Designing a minibinder against an AfsR/SARP family regulator

The target is an AfsR/SARP family transcriptional regulator from Actinomycetes, or possibly one domain of it.

Target sequence: MPEWSDNEWVLIEQEQYHQLRLYALEAMARRLTAAGRHGEAVAAALSAVRAEPLRESAHRVLIDAHLAAGNRAAAQRQYEQCRRILLDELGLEPSDTLRRLVPHPTTR

Starting binder: SDAELKLFKQQNAIFQQALKFGFLQLKEIMNSKKKLFKFDVTVKDIDGKEHPITVKFDASKAGKSEADKKRILRKLTYSVFNLAEDKINQ

All structures and binding effects here are computed estimates, untested by experiment.

Round 1. We evaluate E4K, Y78F, S79M and D86K against the starting binder, our running best, and the predicted call is strongly unfavorable. On helix 2, F78 still rests against target E52, L54 and R55, but lacks the hydroxyl that bonded to target Q19. On helix 1, K4 loses a backbone hydrogen bond to target Y23. M79 reaches target L90 and K86 stays beside target S95, yet the whole binder shifts. We cannot blame any single swap.

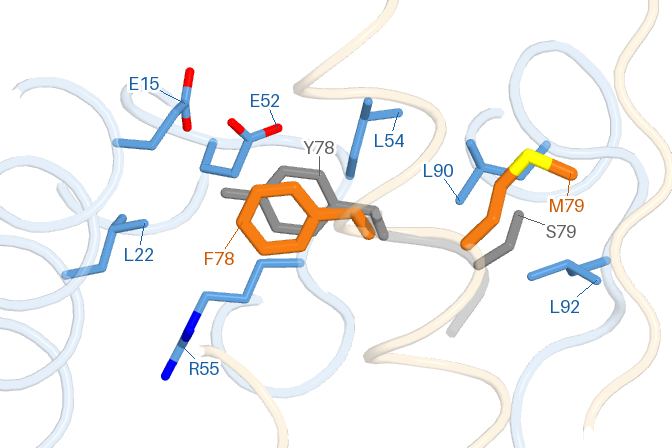
Y78F and S79M near target E52, L54, R55, L90 and L92, with old side chains gray, new ones orange and target residues blue. The close-ups each come from a single predicted structure, whose polar contacts are dashed; the description keeps to bonds found in a majority of the models.

Round 2. In the F8Y, R74K variant, predicted recognition of the target is intact, about level with the running best. Y8 lies against target L20 and Y23, as the phenylalanine did. K74 keeps the salt bridge to target E52 and the contact with target L54. Preserving the ring and the positive charge seems sufficient, but with no gain, neither swap is kept.

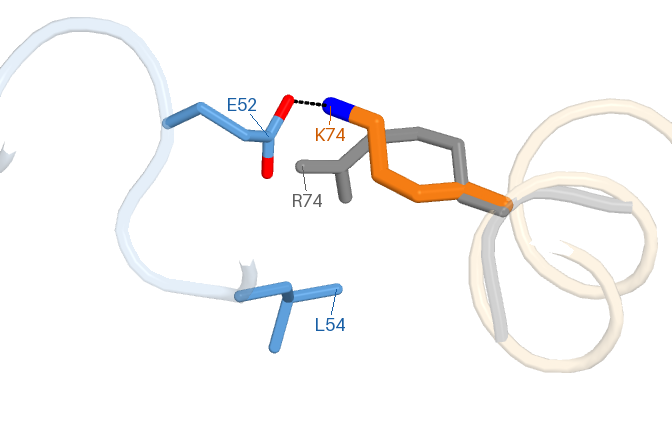
R74K beside target E52 and L54.

Round 3. The variant with K27H, R74K, N82I and D86N is expected to associate about as readily as the running best. H27 gives up a salt bridge to target E8, while K74 and N86 keep their partners. I82 trades hydrogen bonds to the backbone of target L54 and E56 for contact with target L86 and L92. Hydrophobic packing may offset the lost polar bonds. We stay with the starting binder.

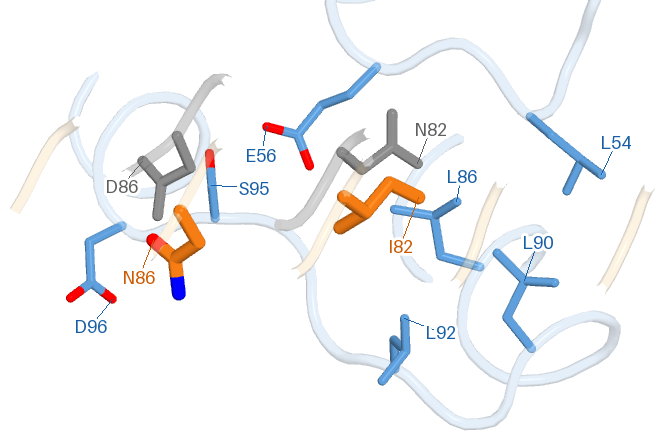
N82I and D86N among target L54, E56, L86, L92 and S95.

Round 4. Per the model, binding after F23E, K70R, E85Y and D86E moves sharply downward. Binder F23 covered target W4, E8 and I12; glutamate, a poor match for that largely greasy patch, holds only I12. R70 still meets target L11, but Y85 loses the salt bridge to target R60. E86 bonds to target S95 while bringing its negative charge near target E56. The binder shifts, and any of these changes could contribute.

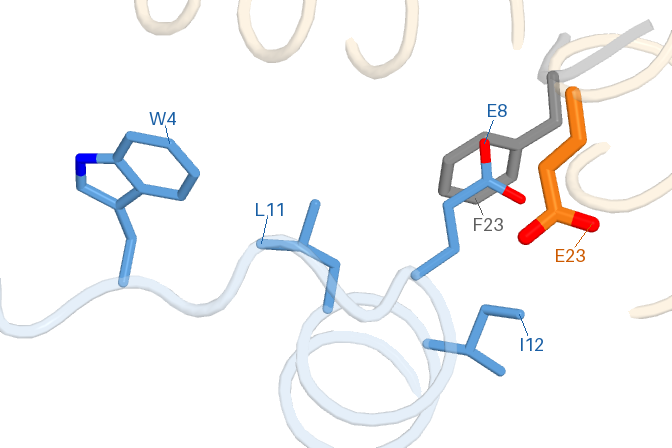
F23E facing target W4, E8, L11 and I12.

Round 5. We evaluate F23I with D47N, and the computed call is favorable. The smaller I23 remains hydrophobic but contacts only target I12. Binder position 47, in a loop, has no lasting target contact before or after, and binder Y78 loses its bond to target Q19. These contacts do not explain the gain. Both swaps go forward in a new running best.

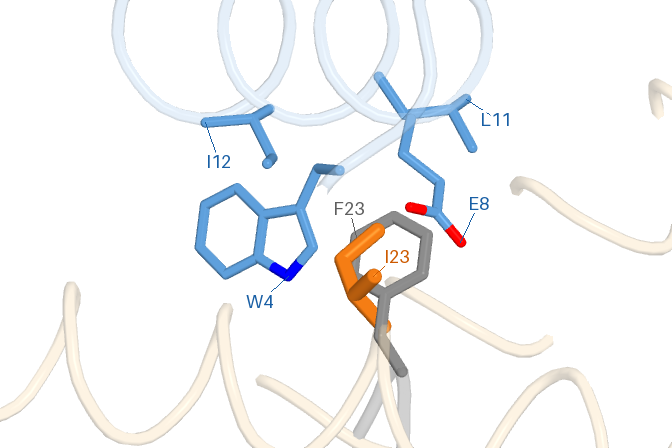
F23I alongside target W4, E8, L11 and I12.

Round 6. In the F15Y, F81Y variant, modeled recognition is poorer than for the running best. Both rings keep their packing and add hydrogen bonds, Y15 to target E15 and Y81 to target R55 and S57. Meanwhile, binder Q11 loses its bond to target R55. Extra hydrogen bonds need not help, perhaps because polar groups must shed water to form them.

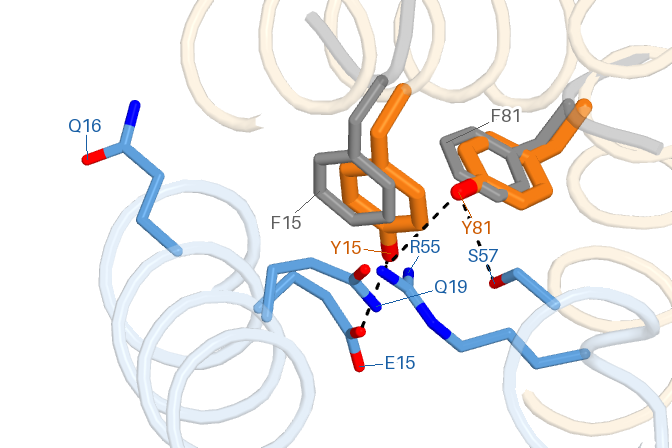
F15Y and F81Y with target E15, Q19, R55 and S57.

Round 7. With L7F, Q11T, Q16F and R71L, the binder is predicted to associate less readily than the running best. F7 moves from target R30 to target Y23, and F16 replaces a hydrogen bond to target Q16 with packing from target I12 to Q19. Position 71 stays out of contact. The shorter T11 no longer bonds to target R55, and binder E4 exchanges target Y23 and R30 for R31. The polar losses may outweigh the added packing.

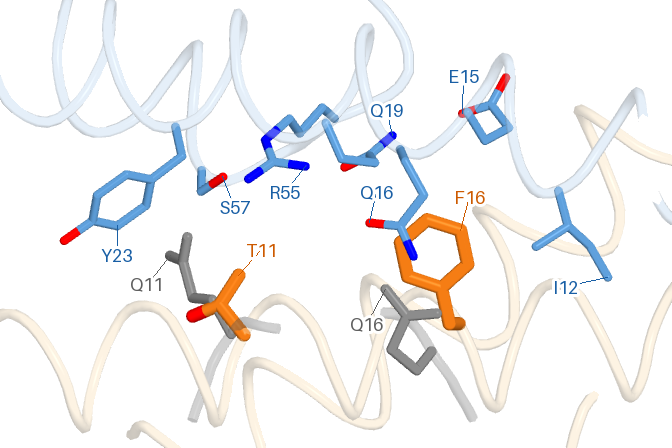
Q16F and Q11T near target I12, E15, Q16, Q19 and R55.

Round 8. Modeled binding after F8E, Q16P, I23E and R74K moves downward. The glutamates at binder positions 8 and 23 only graze the surfaces around target Y23 and I12, where hydrophobic side chains used to sit. P16 loses the bond to target Q16, and proline can also distort a helix. K74 retains the bridge to target E52 and was tolerated earlier, so suspicion falls on the helix 1 swaps.

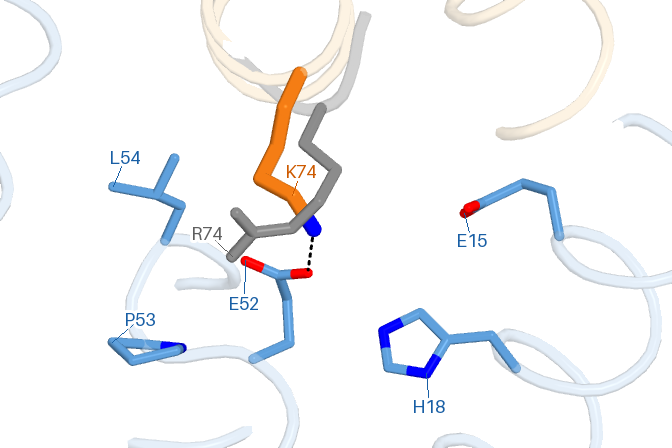
R74K near target E52, P53 and L54.

Round 9. For R74L with N82E, the predicted call is strongly unfavorable. The model finds no reliable placement for this binder, so we can reason only from the old contacts. Leucine cannot form the salt bridge to target E52. Glutamate cannot donate hydrogen bonds to the target backbone as N82 did, and would put negative charge beside target E56. Either could be responsible.

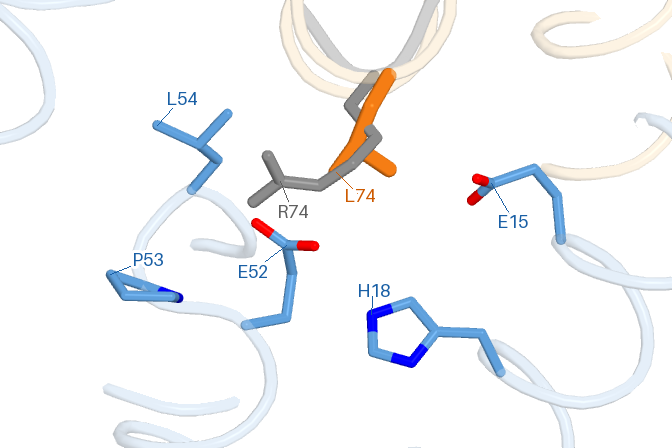
R74L near target E52 and L54, with the variant laid onto the earlier design's pose.

Round 10. In the Q16H, L19Y variant, recognition is expected to be poorer. H16 does not maintain the hydrogen bond to target Q16. Y19 keeps leucine's contacts with target I12 and E15 but not Q16, and binder I23 comes away from target I12. The larger ring may crowd this part of helix 1, although the two swaps cannot be separated.

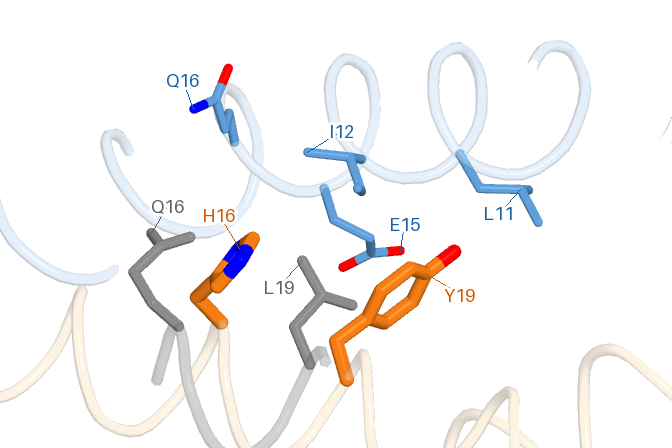
L19Y and Q16H opposite target I12, E15 and Q16.

Round 11. The F8M, N12D, Y78L and E85M variant is modeled as associating less readily than the running best. It docks in a different way altogether. L78 leaves target E52, L54 and R55 for Y23 and A24, while M8 moves to the area around target L46. D12 pairs with target R21, and M85 abandons target R60 for M28 and R37. The lost rings and salt bridge may have helped fix the original orientation.

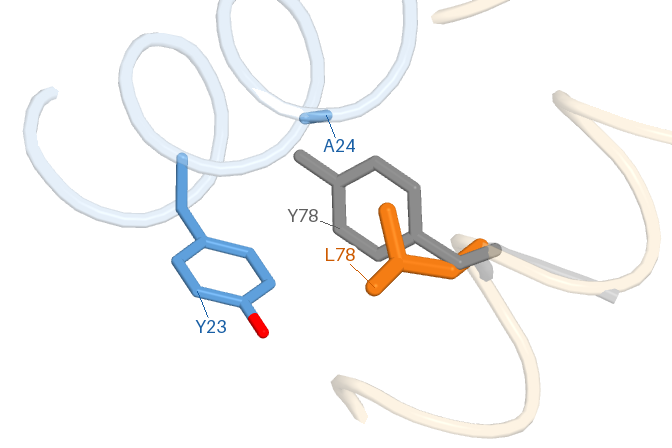
Y78L by target Y23 and A24, with the old binder laid onto the new pose.

Round 12. Per the model, E4I, F8R, Q16S and N82M send binding steeply downward. I4 loses its links to target Y23 and R30, R8 merely brushes target Y23, and S16 no longer reaches target Q16. M82 turns to target L86 and L92, as isoleucine did without overall harm in round 3. The losses along helix 1 are thus plausible causes, though the binder also lets go of contacts with target R55 and R60.

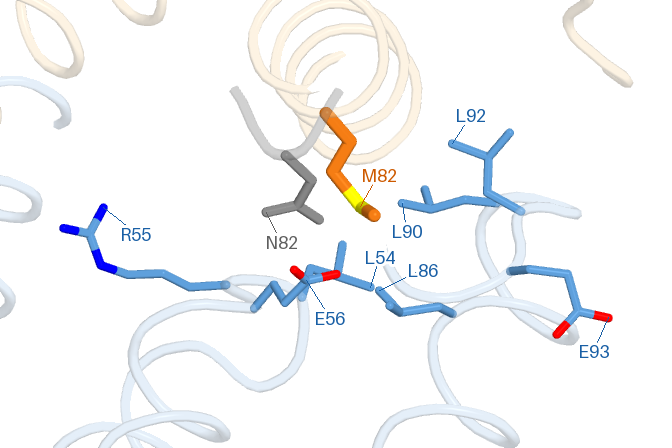
N82M among target L54, E56, L86 and L92.

Round 13. We evaluate K20A, S79K, F81W and E85D, and the computed call is unfavorable. Position 20 has no stable contact either way. K79 adds packing against target L90 and L92 and a bond to the L90 backbone, while W81 stays on target R55. D85 keeps its charge but loses the bridge to target R60. Aspartate is probably too short, which may outweigh what K79 adds.

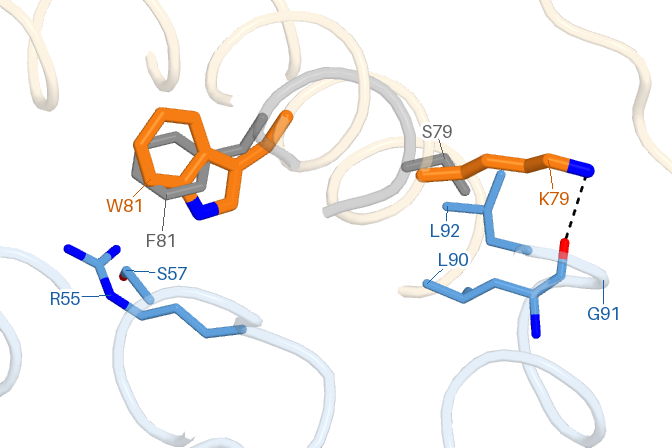
S79K and F81W near target R55, L90 and L92.

Round 14. In the F81H, D86E variant, predicted recognition is much poorer. The smaller, more polar H81 scarcely meets target R55, where phenylalanine lay against it. E86 stays on target S95, but its longer side chain approaches the negative charge of target D96. This echoes round 4, where the same swap neared another acid. Repulsion and lost packing may both matter.

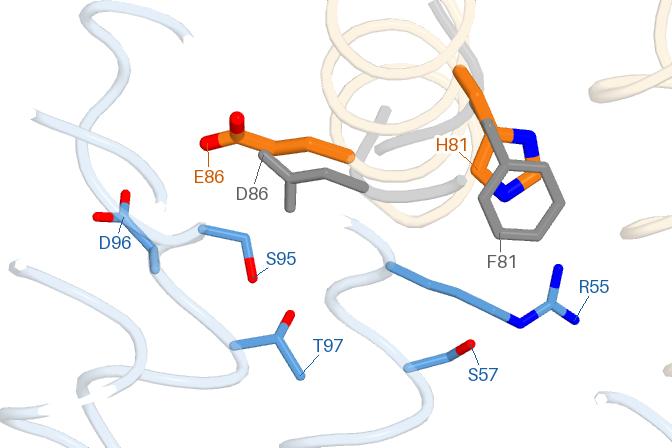
D86E and F81H with target R55, S95 and D96.

Round 15. The binder carrying F15Y and G22A is expected to associate less readily than the running best. Position 22 has no lasting target contact in either form. Y15 again adds a hydrogen bond to target E15, while binder Q16 loses its bond to target Q16. Both variants containing F15Y have fallen behind, suggesting that the hydroxyl is unwelcome, though we have not seen it alone.

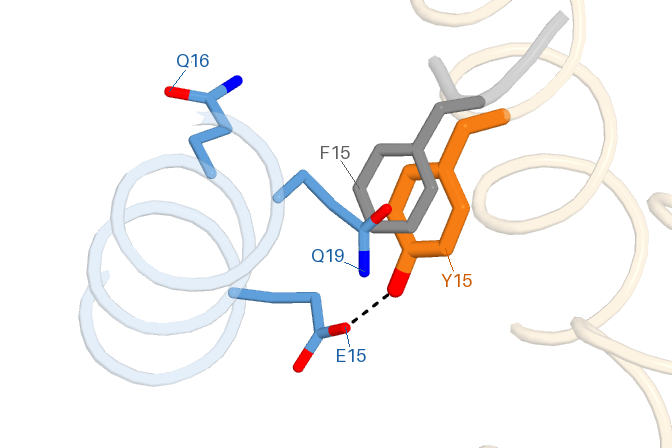
F15Y against target E15, Q16 and Q19.

Round 16. Computed binding after F8Y, L26F, K75Q and N82S moves far downward. Y8 keeps its packing, as in round 2, and position 26 remains marginal. Q75 turns a salt bridge with target E89 into neutral hydrogen bonds. S82 loses the bonds to the target backbone without supplying the packing that isoleucine offered. The two helix 2 swaps are the likelier culprits.

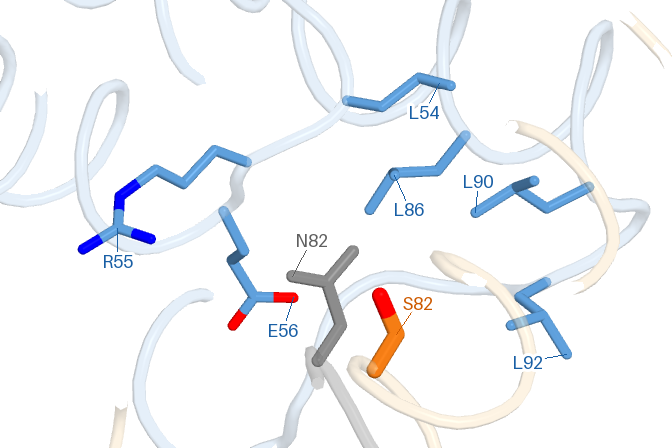
N82S near target L54, E56, L90 and L92.

Round 17. For E4R with K70R, the predicted call is strongly unfavorable. Binder E4 bonded to target Y23 and formed a salt bridge with target R30. Arginine loses these and places positive charge near target R31. Position 70 only skims the target with either side chain, so the charge reversal is the more plausible explanation.

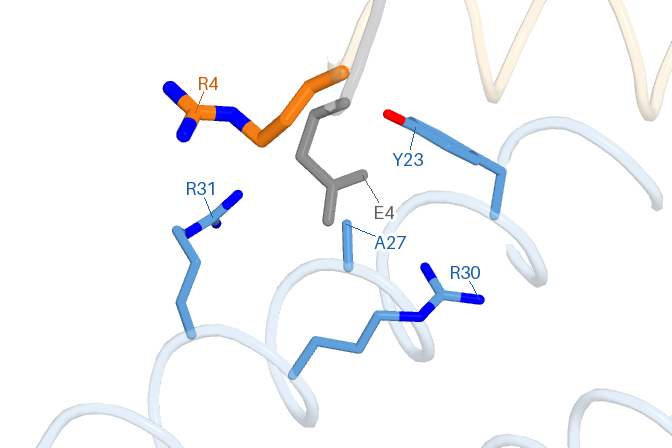
E4R near target Y23, R30 and R31.

Round 18. In the L7F, I23M, V80G and F81Y variant, predicted recognition is better than for the running best. F7 spans target Y23 and R30. Flexible M23 extends from target I12 to W4 and E8, and binder L24 joins it at W4. Y81 both rests on target R55 and bonds to it, while position 80 stays out of contact. Broader packing may compensate for binder E4 losing target Y23 and R30, but no swap earns the credit alone. All four are kept.

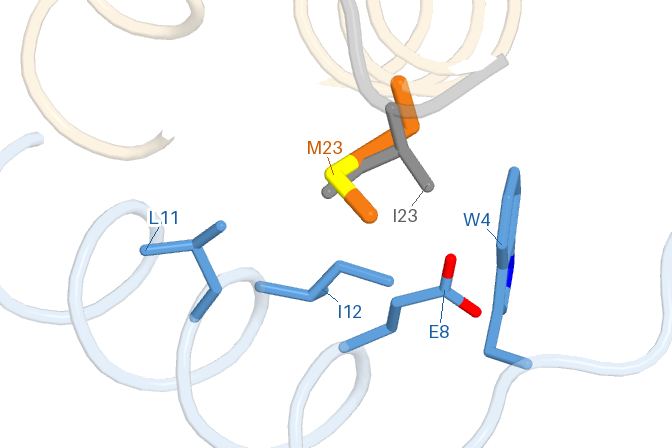
I23M beside target W4, E8, L11 and I12.

This last variant is the overall best. It differs from the start by L7F, F23M, D47N, V80G and F81Y, and is predicted to bind far better, with a confidently modeled interface.

Final binder: SDAELKFFKQQNAIFQQALKFGMLQLKEIMNSKKKLFKFDVTVKDINGKEHPITVKFDASKAGKSEADKKRILRKLTYSGYNLAEDKINQ

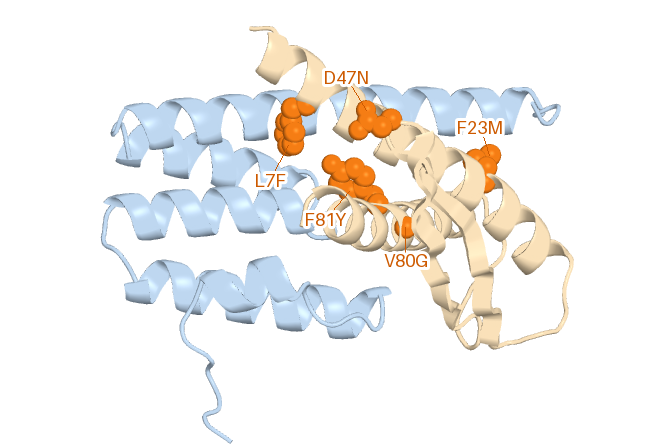
The final complex, with the target pale blue, the binder pale orange and side chains that differ from the start as orange spheres.

So what does this target want? Along binder helix 1, the predictions favor hydrophobic side chains: rings at 7 and 8 against target Y23, phenylalanine at 15 against target E15 and Q19, and leucine at 19 with methionine at 23 around target I12 and W4. Binder Q16 supplies a hydrogen bond to target Q16.

Along helix 2, they favor positive charges at 74 and 75 for target E52 and E89, and a glutamate at 85 long enough to reach target R60. Tyrosines at 78 and 81 sit against target R55. Position 82 seems to accept asparagine for backbone bonds or isoleucine for packing, and 86 suits a short polar side chain beside target S95.

The predictions argue against charge at binder positions 8 and 23, positive charge at 4, tyrosine at 15, loss of the charge at 74, and glutamate at 82 or 86. Because every swap comes with others, these preferences remain inferences.